Side-chain substitutions in a minibinder for a Desulfoluna methyltransferase

The target is an S-adenosyl-L-methionine-dependent methyltransferase from Desulfoluna, or possibly one domain of it.

Target sequence: MHEQNQTTIDVCTSLFWHLSDKGLGPSEVNRLVKDVFCILQDGGTFTVGFINHQLNSMGWTGHIIDEDAIELVLTILKNEFDYSISTHTVH

Starting minibinder sequence: DEERRRRIAAVARILTGILDAAFDALQAAEESGASDEEFESAASRFLRLIDRIRSILDEYDDDDDDVRSAKSYLDSAERYVRRRRRRRQ

Predicted starting complex, target first:
């Protein structure tokens, strides 16, 4: 019955703790997820470098998000919310 | 029990971040003069996102501050979008 919800909960939990382990507090995690989604929601092909460059222009410093975290974000968007993201591969 | 509460807070933080971005995009489209067809498409996607997030959060107790805040935000955002849709009809 709630198997879909549990999958989303597991992925969200994994993403949150991954980012927290990198030193982000809860408010920073919330803001980073918002900013990454803003970059991704129009579709296209993305690299980790491109995403971090876009994040830097939005006020983030350094290499904020890695490939593993981006894959978790993409999983949430594509599989759980029926969000159509065109083709892209995070290298 | 404590682990469950941490997971709830984590979920609320991630999902509200996603919703926040979608809401900003909808507001930006409206401000830039999106057509009625463009607005309706974006609003429908936004409302589906709200329904999905609410379904997930409804599996949890409302005792958590992050869950309560997220549900309140969902309700406010939904009312805003439904009001804007009615004005375009």
């Amino acid at each position: 019955m709630h198997e879909q919800n549990q999958t989303t909960i597991d992925v969200c939990t994994s993403l949150f703790w991954h980012l927290s382990d990198k030193g982000l507090g809860p408010s920073e995690v919330n803001r980073l997820v918002k900013d990454v989604f803003c970059i991704l929601q129009d579709g296209g092909t993305f690299t980790v470098g491109f995403i971090n460059h876009q994040l830097n222009s939005m006020g983030w410093t350094g290499h904020i998000i890695d490939e593993d975290a981006i894959e978790l974000v993409l999983t949430i968007l594509k599989n759980e919310f029926d969000y159509s993201i065109s083709t892209h591969t995070v290298h | 029990d404590e682990e469950r509460r941490r997971r709830i807070a984590a979920v609320a933080r991630i999902l509200t971040g996603i919703l926040d971005a979608a809401f900003d995009a909808l507001q930006a489209a409206e401000e830039s003069g999106a057509s009625d067809e463009e607005f309706e498409s974006a609003a429908s996607r936004f409302l589906r996102l709200i329904d999905r997030i609410r379904s997930i959060l409804d599996e949890y107790d409302d005792d958590d501050d992050d869950v309560r805040s997220a549900k309140s935000y969902l309700d406010s955002a939904e009312r805003y979008v439904r009001r804007r849709r009615r004005r375009r009809q």

All structures and effects on binding described here are computed estimates, and none has been tested by experiment.

Our calculations indicate that L15I+D20T+R52Q strongly disfavors complex formation. In the starting design, which serves as the baseline, L15 rests against target C12 and D20 against target K34. R52, on the binder's second helix, hydrogen bonds to the target's Q4 backbone, N5 and T8 and forms a salt bridge with its E80. Glutamine is shorter and uncharged, so it cannot replace that ion pair. However, the mutant has no reliable bound structure, and the loss cannot be assigned to one substitution.

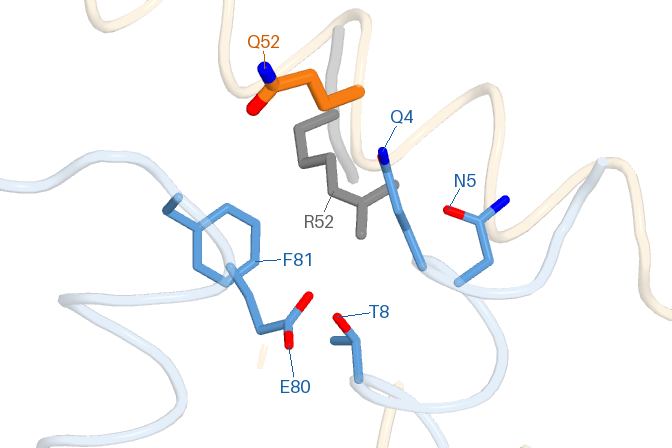
R52Q is laid onto the starting pose near target Q4, N5, T8, E80 and F81, with the old side chain gray, the new one orange and target residues blue. These views use one predicted model apiece and draw its polar contacts as dashes; the text counts only contacts that most of the models share.

The A21I mutant's predicted affinity falls sharply. A21, on the first helix, fits against target K34, F37 and C38. With isoleucine, the binder no longer settles into a dependable pose, which suggests that the site has little room beyond a methyl group.

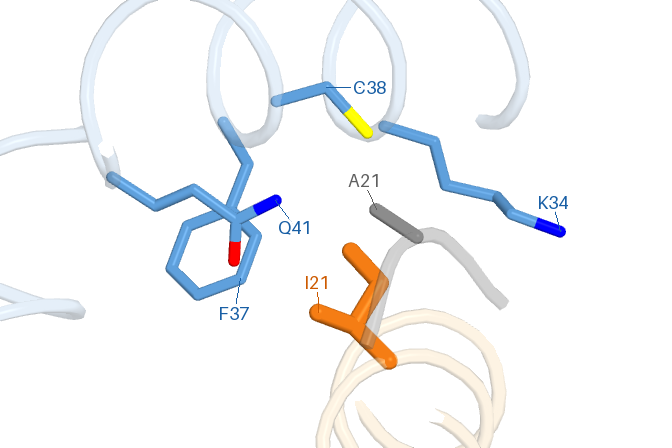
A21I is shown with target K34, F37, C38 and Q41.

Adding A9I to the binder should leave binding about the same. A9, on the first helix, has no persistent contact, whereas isoleucine reaches target F16. Elsewhere, binder R45 gains target Y83 and binder R52 loses its hydrogen bond to target T8, so gains and losses may cancel.

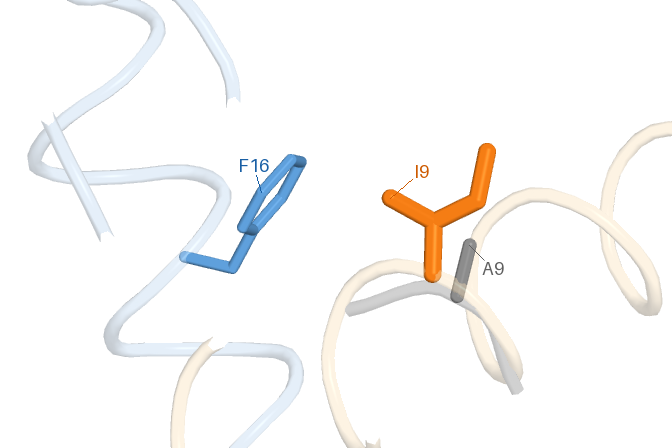
A9I is shown with target F16.

According to the model, A21L greatly decreases binding, and again no credible complex forms. Leucine branches farther from the backbone than isoleucine and suits a helix better. Their shared outcome therefore points to bulk as the likely problem against target K34, F37 and C38.

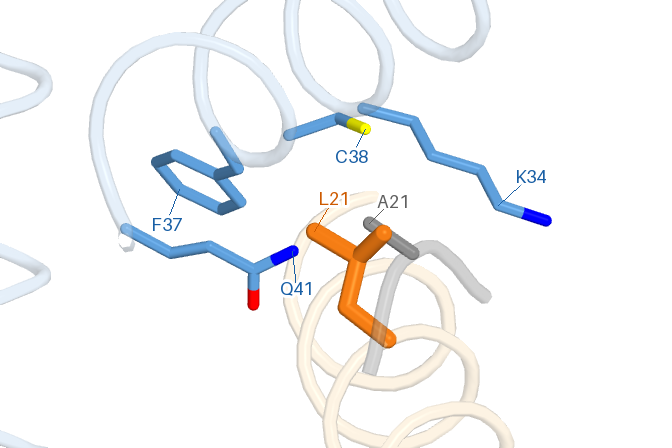
A21L is shown with target K34, F37, C38 and Q41.

Compared with the baseline, Y60F produces tighter predicted binding. Both rings lie against target I9 from the loop after the binder's second helix. Removing the hydroxyl may suit this nonpolar neighbor, although the contact itself is unchanged and small shifts occur along the first helix. Y60F joins the baseline.

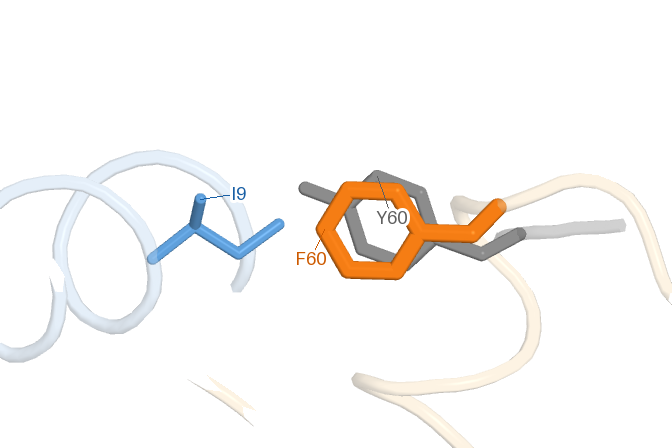
Y60F is shown with target I9.

The calculations indicate that E59V+F60Y strongly disfavors the complex. E59, at the end of the second helix, hydrogen bonds to target H2 and N5. Valine cannot form these bonds and retains only the contact with target I9. F60Y simply undoes the previous gain, so the greater size of this loss suggests that E59V also contributes.

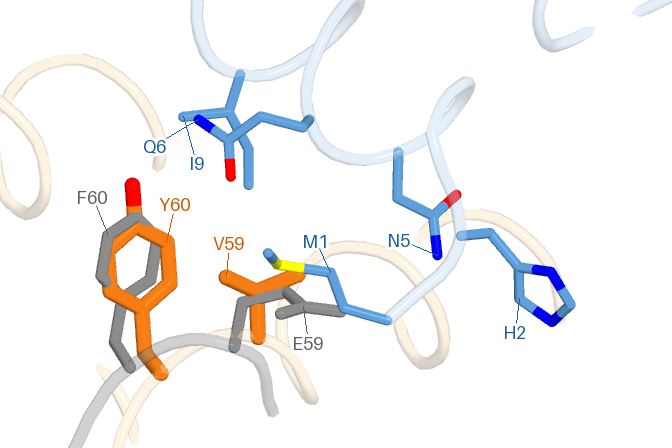
E59V+F60Y is shown with target M1, H2, N5, Q6 and I9.

The V11S+R52E+I53V mutant's computed affinity is much lower. V11 packs against target I9, which serine only grazes, while binder position 53 keeps its contact with target F81. Glutamate at 52 loses the bonds to target N5 and E80 and places a negative charge near E80. Both charge repulsion and poorer nonpolar packing are plausible causes.

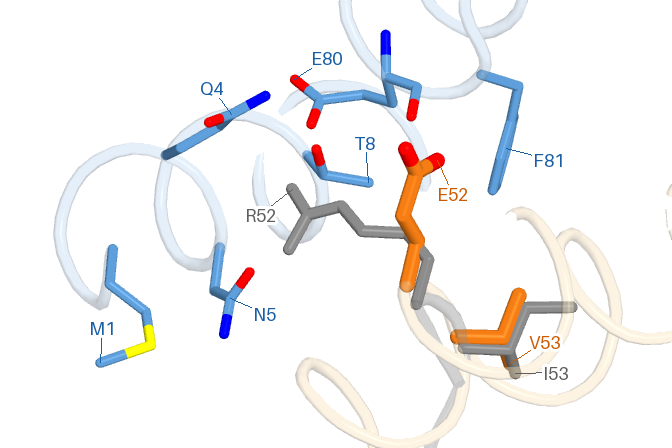
R52E+I53V is shown with target M1, Q4, N5, T8, E80 and F81.

Adding A10K+A25N should make binding far weaker. A10 sits against target T13 and F16. Lysine instead extends along F16 and W17, and binder R6 loses its own contact with W17, perhaps through crowding. Position 25, farther along the first helix, remains marginal, with asparagine just brushing target Q41 and D42. The two effects are not separated.

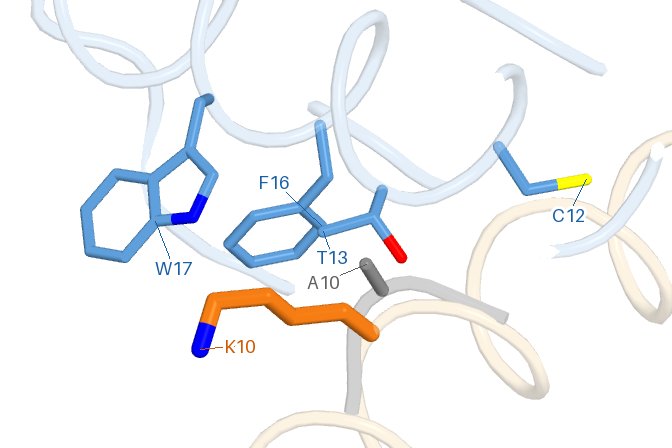
A10K is shown with target C12, T13, F16 and W17.

In the model, R52M decreases binding. Methionine preserves the packing against target F81 but gives up the hydrogen bonds to target N5 and the E80 backbone, along with the E80 salt bridge. Because this substitution stands alone, it supports the inference that arginine's charged, hydrogen-bonding tip matters beyond the length of its side chain.

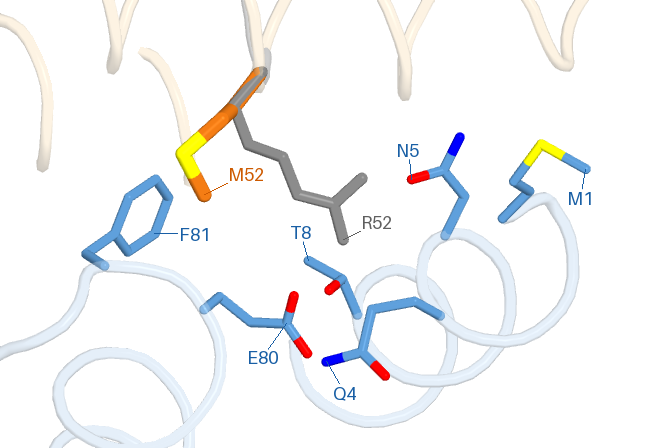
R52M is shown with target M1, Q4, N5, T8, E80 and F81.

Relative to the baseline, R13Y+A25G gives tighter predicted binding. Tyrosine keeps arginine's contacts with target P26 and N30, including a backbone hydrogen bond to N30. It leaves target F16, which binder A9 and I14 now touch. An aromatic ring against proline and closer seating of the first helix may both help, but a contribution from G25, still at the fringe near target Q41, cannot be excluded. Both substitutions enter the baseline.

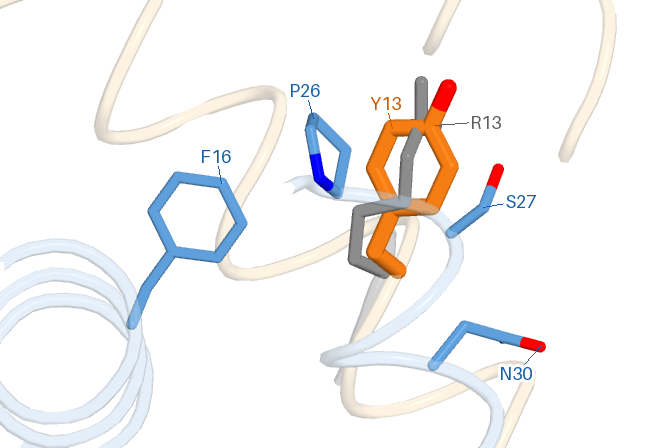
R13Y is shown with target F16, P26, S27 and N30.

Our calculations indicate that I14L+A22G strongly disfavors association. I14 occupies a hydrophobic patch formed by target C12, L15, F16, V29 and V33, and leucine loses F16 and V29. Glycine removes the faint contact between binder A22 and target F37 and may destabilize the helix. The patch appears sensitive to shape, although either substitution could account for the decline.

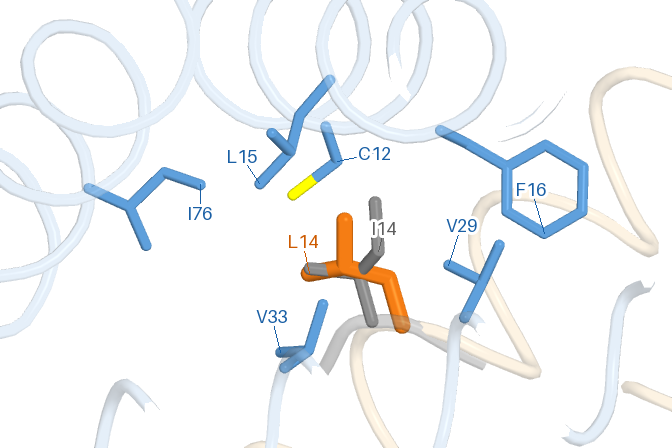
I14L is shown with target C12, L15, F16, V29, V33 and I76.

The R7K mutant's predicted affinity is essentially maintained. R7, early in the first helix, forms a salt bridge with target D10 and touches target T13, whereas lysine lies against target I9. This ion pair thus seems dispensable, as exposed salt bridges often are. The baseline keeps arginine.

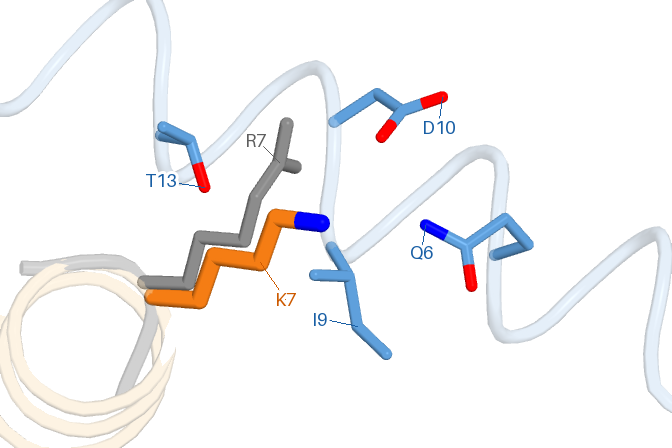
R7K is shown with target Q6, I9, D10 and T13.

Adding R7K+F23K+I56V should make little difference to binding. K7 again shifts to target I9, and position 23 makes no lasting contact with either side chain. On the second helix, V56 loses isoleucine's contact with target N5 but holds target T8 and I9, which may be sufficient. None of these substitutions is retained.

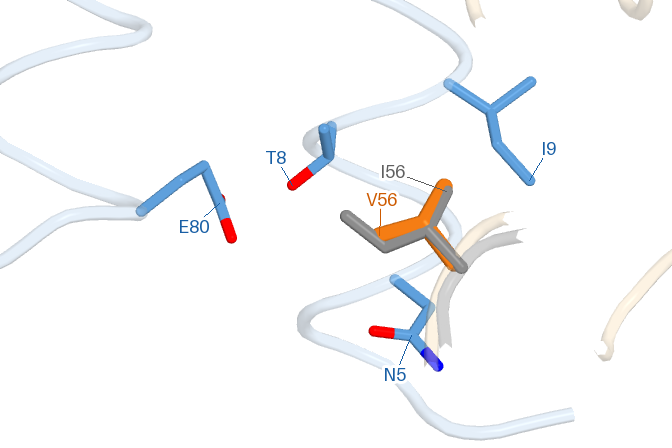
I56V is shown with target N5, T8, I9 and E80.

According to the model, R7F+R52Q greatly decreases binding. F7 touches target T13 but cannot pair with target D10. Q52 rests on target F81 without arginine's bonds to target N5 and E80. Since R7K tolerates loss of the D10 bridge and R52M is unfavorable alone, position 52 is the likelier cause, though phenylalanine may add to the penalty.

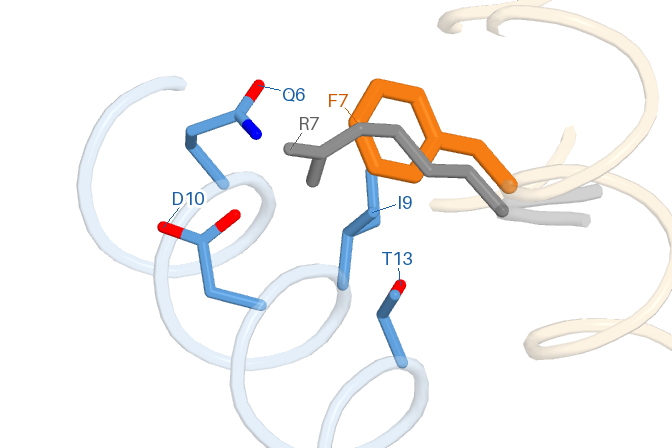
R7F is shown with target Q6, I9, D10 and T13.

Compared with the baseline, Y13W+E59D produces looser predicted binding. Tryptophan adds contacts with target F16 and S27, but binder A9 loses F16 and binder I14 loses target V29. The shorter aspartate at 59 still bonds to target N5 but no longer reaches target M1, H2 or I9. Either crowding by the larger ring or the reduced reach could be responsible.

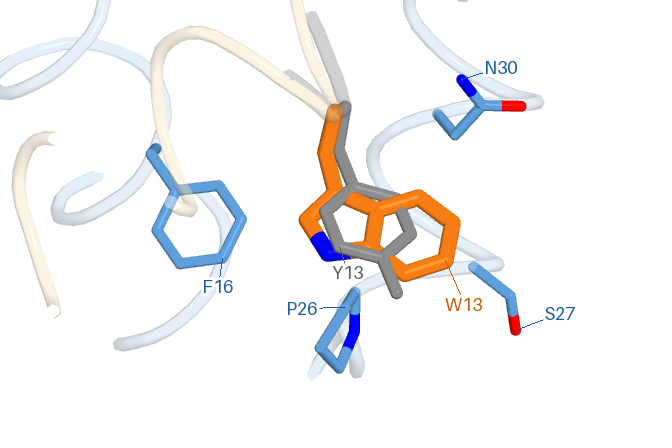
Y13W is shown with target F16, P26, S27 and N30.

The calculations indicate that A9E is roughly neutral toward complex formation. Glutamate touches target F16, as alanine does in this baseline. Tolerance of both isoleucine and glutamate suggests that position 9 lies at the rim of the interface, where a charge can remain in water. The baseline is unchanged.

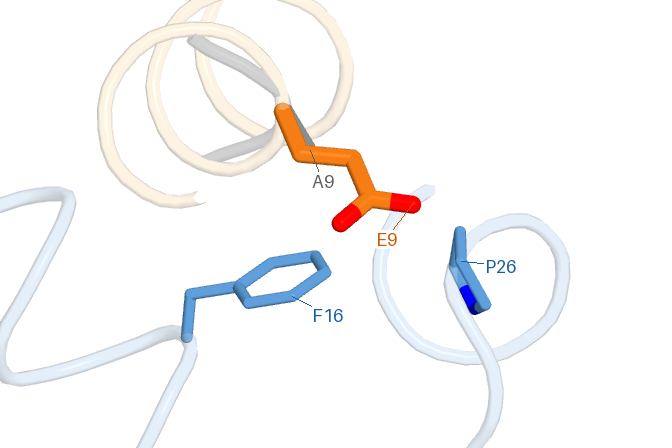
A9E is shown with target F16 and P26.

The A12T+T16V+A22R mutant's computed affinity decreases. Position 12 stays clear of the target. Valine resembles threonine in shape but lacks the hydroxyl, and the hydrogen bond from binder position 16 to target N30 disappears. R22 gains a hydrogen bond to target Y83, which apparently does not offset the other changes, including lost packing at binder A9, I14 and I56.

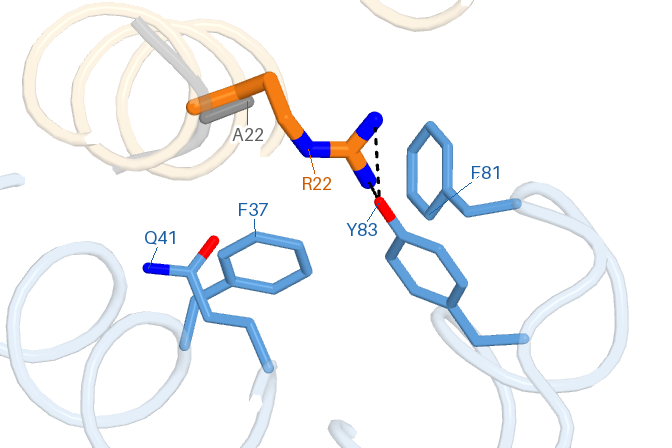
A22R is shown with target F37, Q41, F81 and Y83.

Adding A9I+G17A+I18R should make binding tighter. I9 spans target F16 and W17. Where G17 only skims the surface, alanine packs against target N30, V33 and K34 and should also stabilize the first helix. I18 contacts target V33, F37 and F81; arginine keeps F37, adds L77, hydrogen bonds to Q41 and forms a salt bridge with E80. Its nonpolar stem and charged tip seem suited to this mixed surface. A9I alone was neutral on an earlier baseline, so positions 17 and 18 probably supply the gain, in unknown proportions. All three are carried forward.

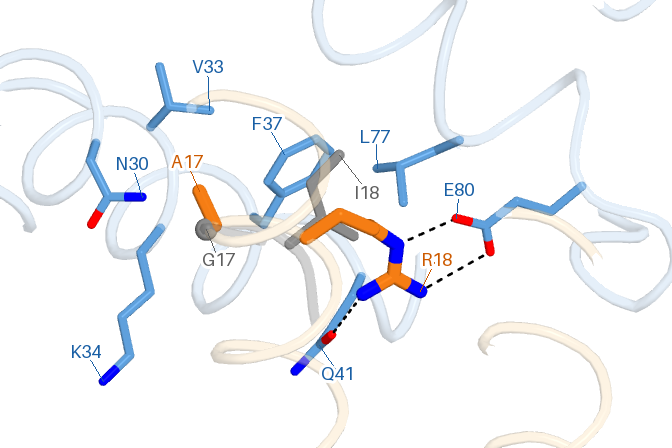
G17A+I18R is shown with target N30, V33, K34, F37, Q41, L77 and E80.

The best design overall is therefore A9I+R13Y+G17A+I18R+A25G+Y60F. It has a confidently modeled interface and is predicted to bind far better than the starting design.

Final minibinder sequence: DEERRRRIIAVAYILTARLDAAFDGLQAAEESGASDEEFESAASRFLRLIDRIRSILDEFDDDDDDVRSAKSYLDSAERYVRRRRRRRQ

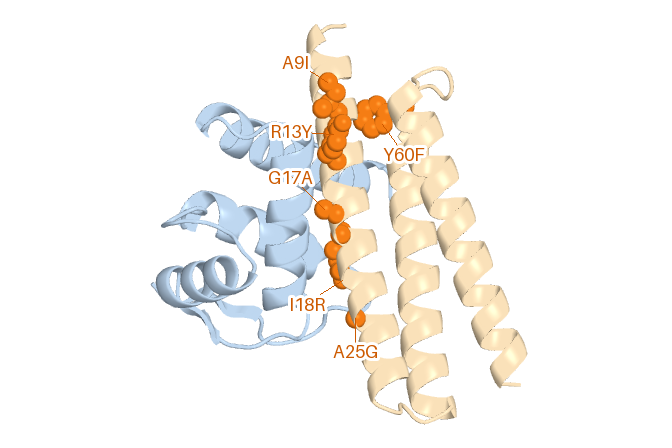
The whole final complex is shown with the target pale blue, the binder pale orange and side chains that differ from the start as orange spheres.

For this target, the predictions favor a first helix that fits closely, with isoleucine at binder position 14 in the hydrophobic patch around target F16 and V33, and alanine at 10, 17 and 21. They also favor tyrosine at 13 beside target P26, threonine at 16 bonding to target N30, and arginine at 18 reaching target Q41 and E80. Of these preferences, only the small residue at 21 rests on single substitutions.

On the second helix and the following loop, the predictions favor arginine at 52 and glutamate at 59 to hydrogen bond with the target's N-terminal residues, and aliphatic side chains at 56 and phenylalanine at 60 against target I9. Binder positions 7, 9 and 23 accept some variation. The clearest things to avoid are bulk at 21 and loss of arginine at 52. Combined substitutions also argue, less firmly, against lysine at 10, leucine at 14, removal of the hydroxyl at 16 and a shorter side chain at 59.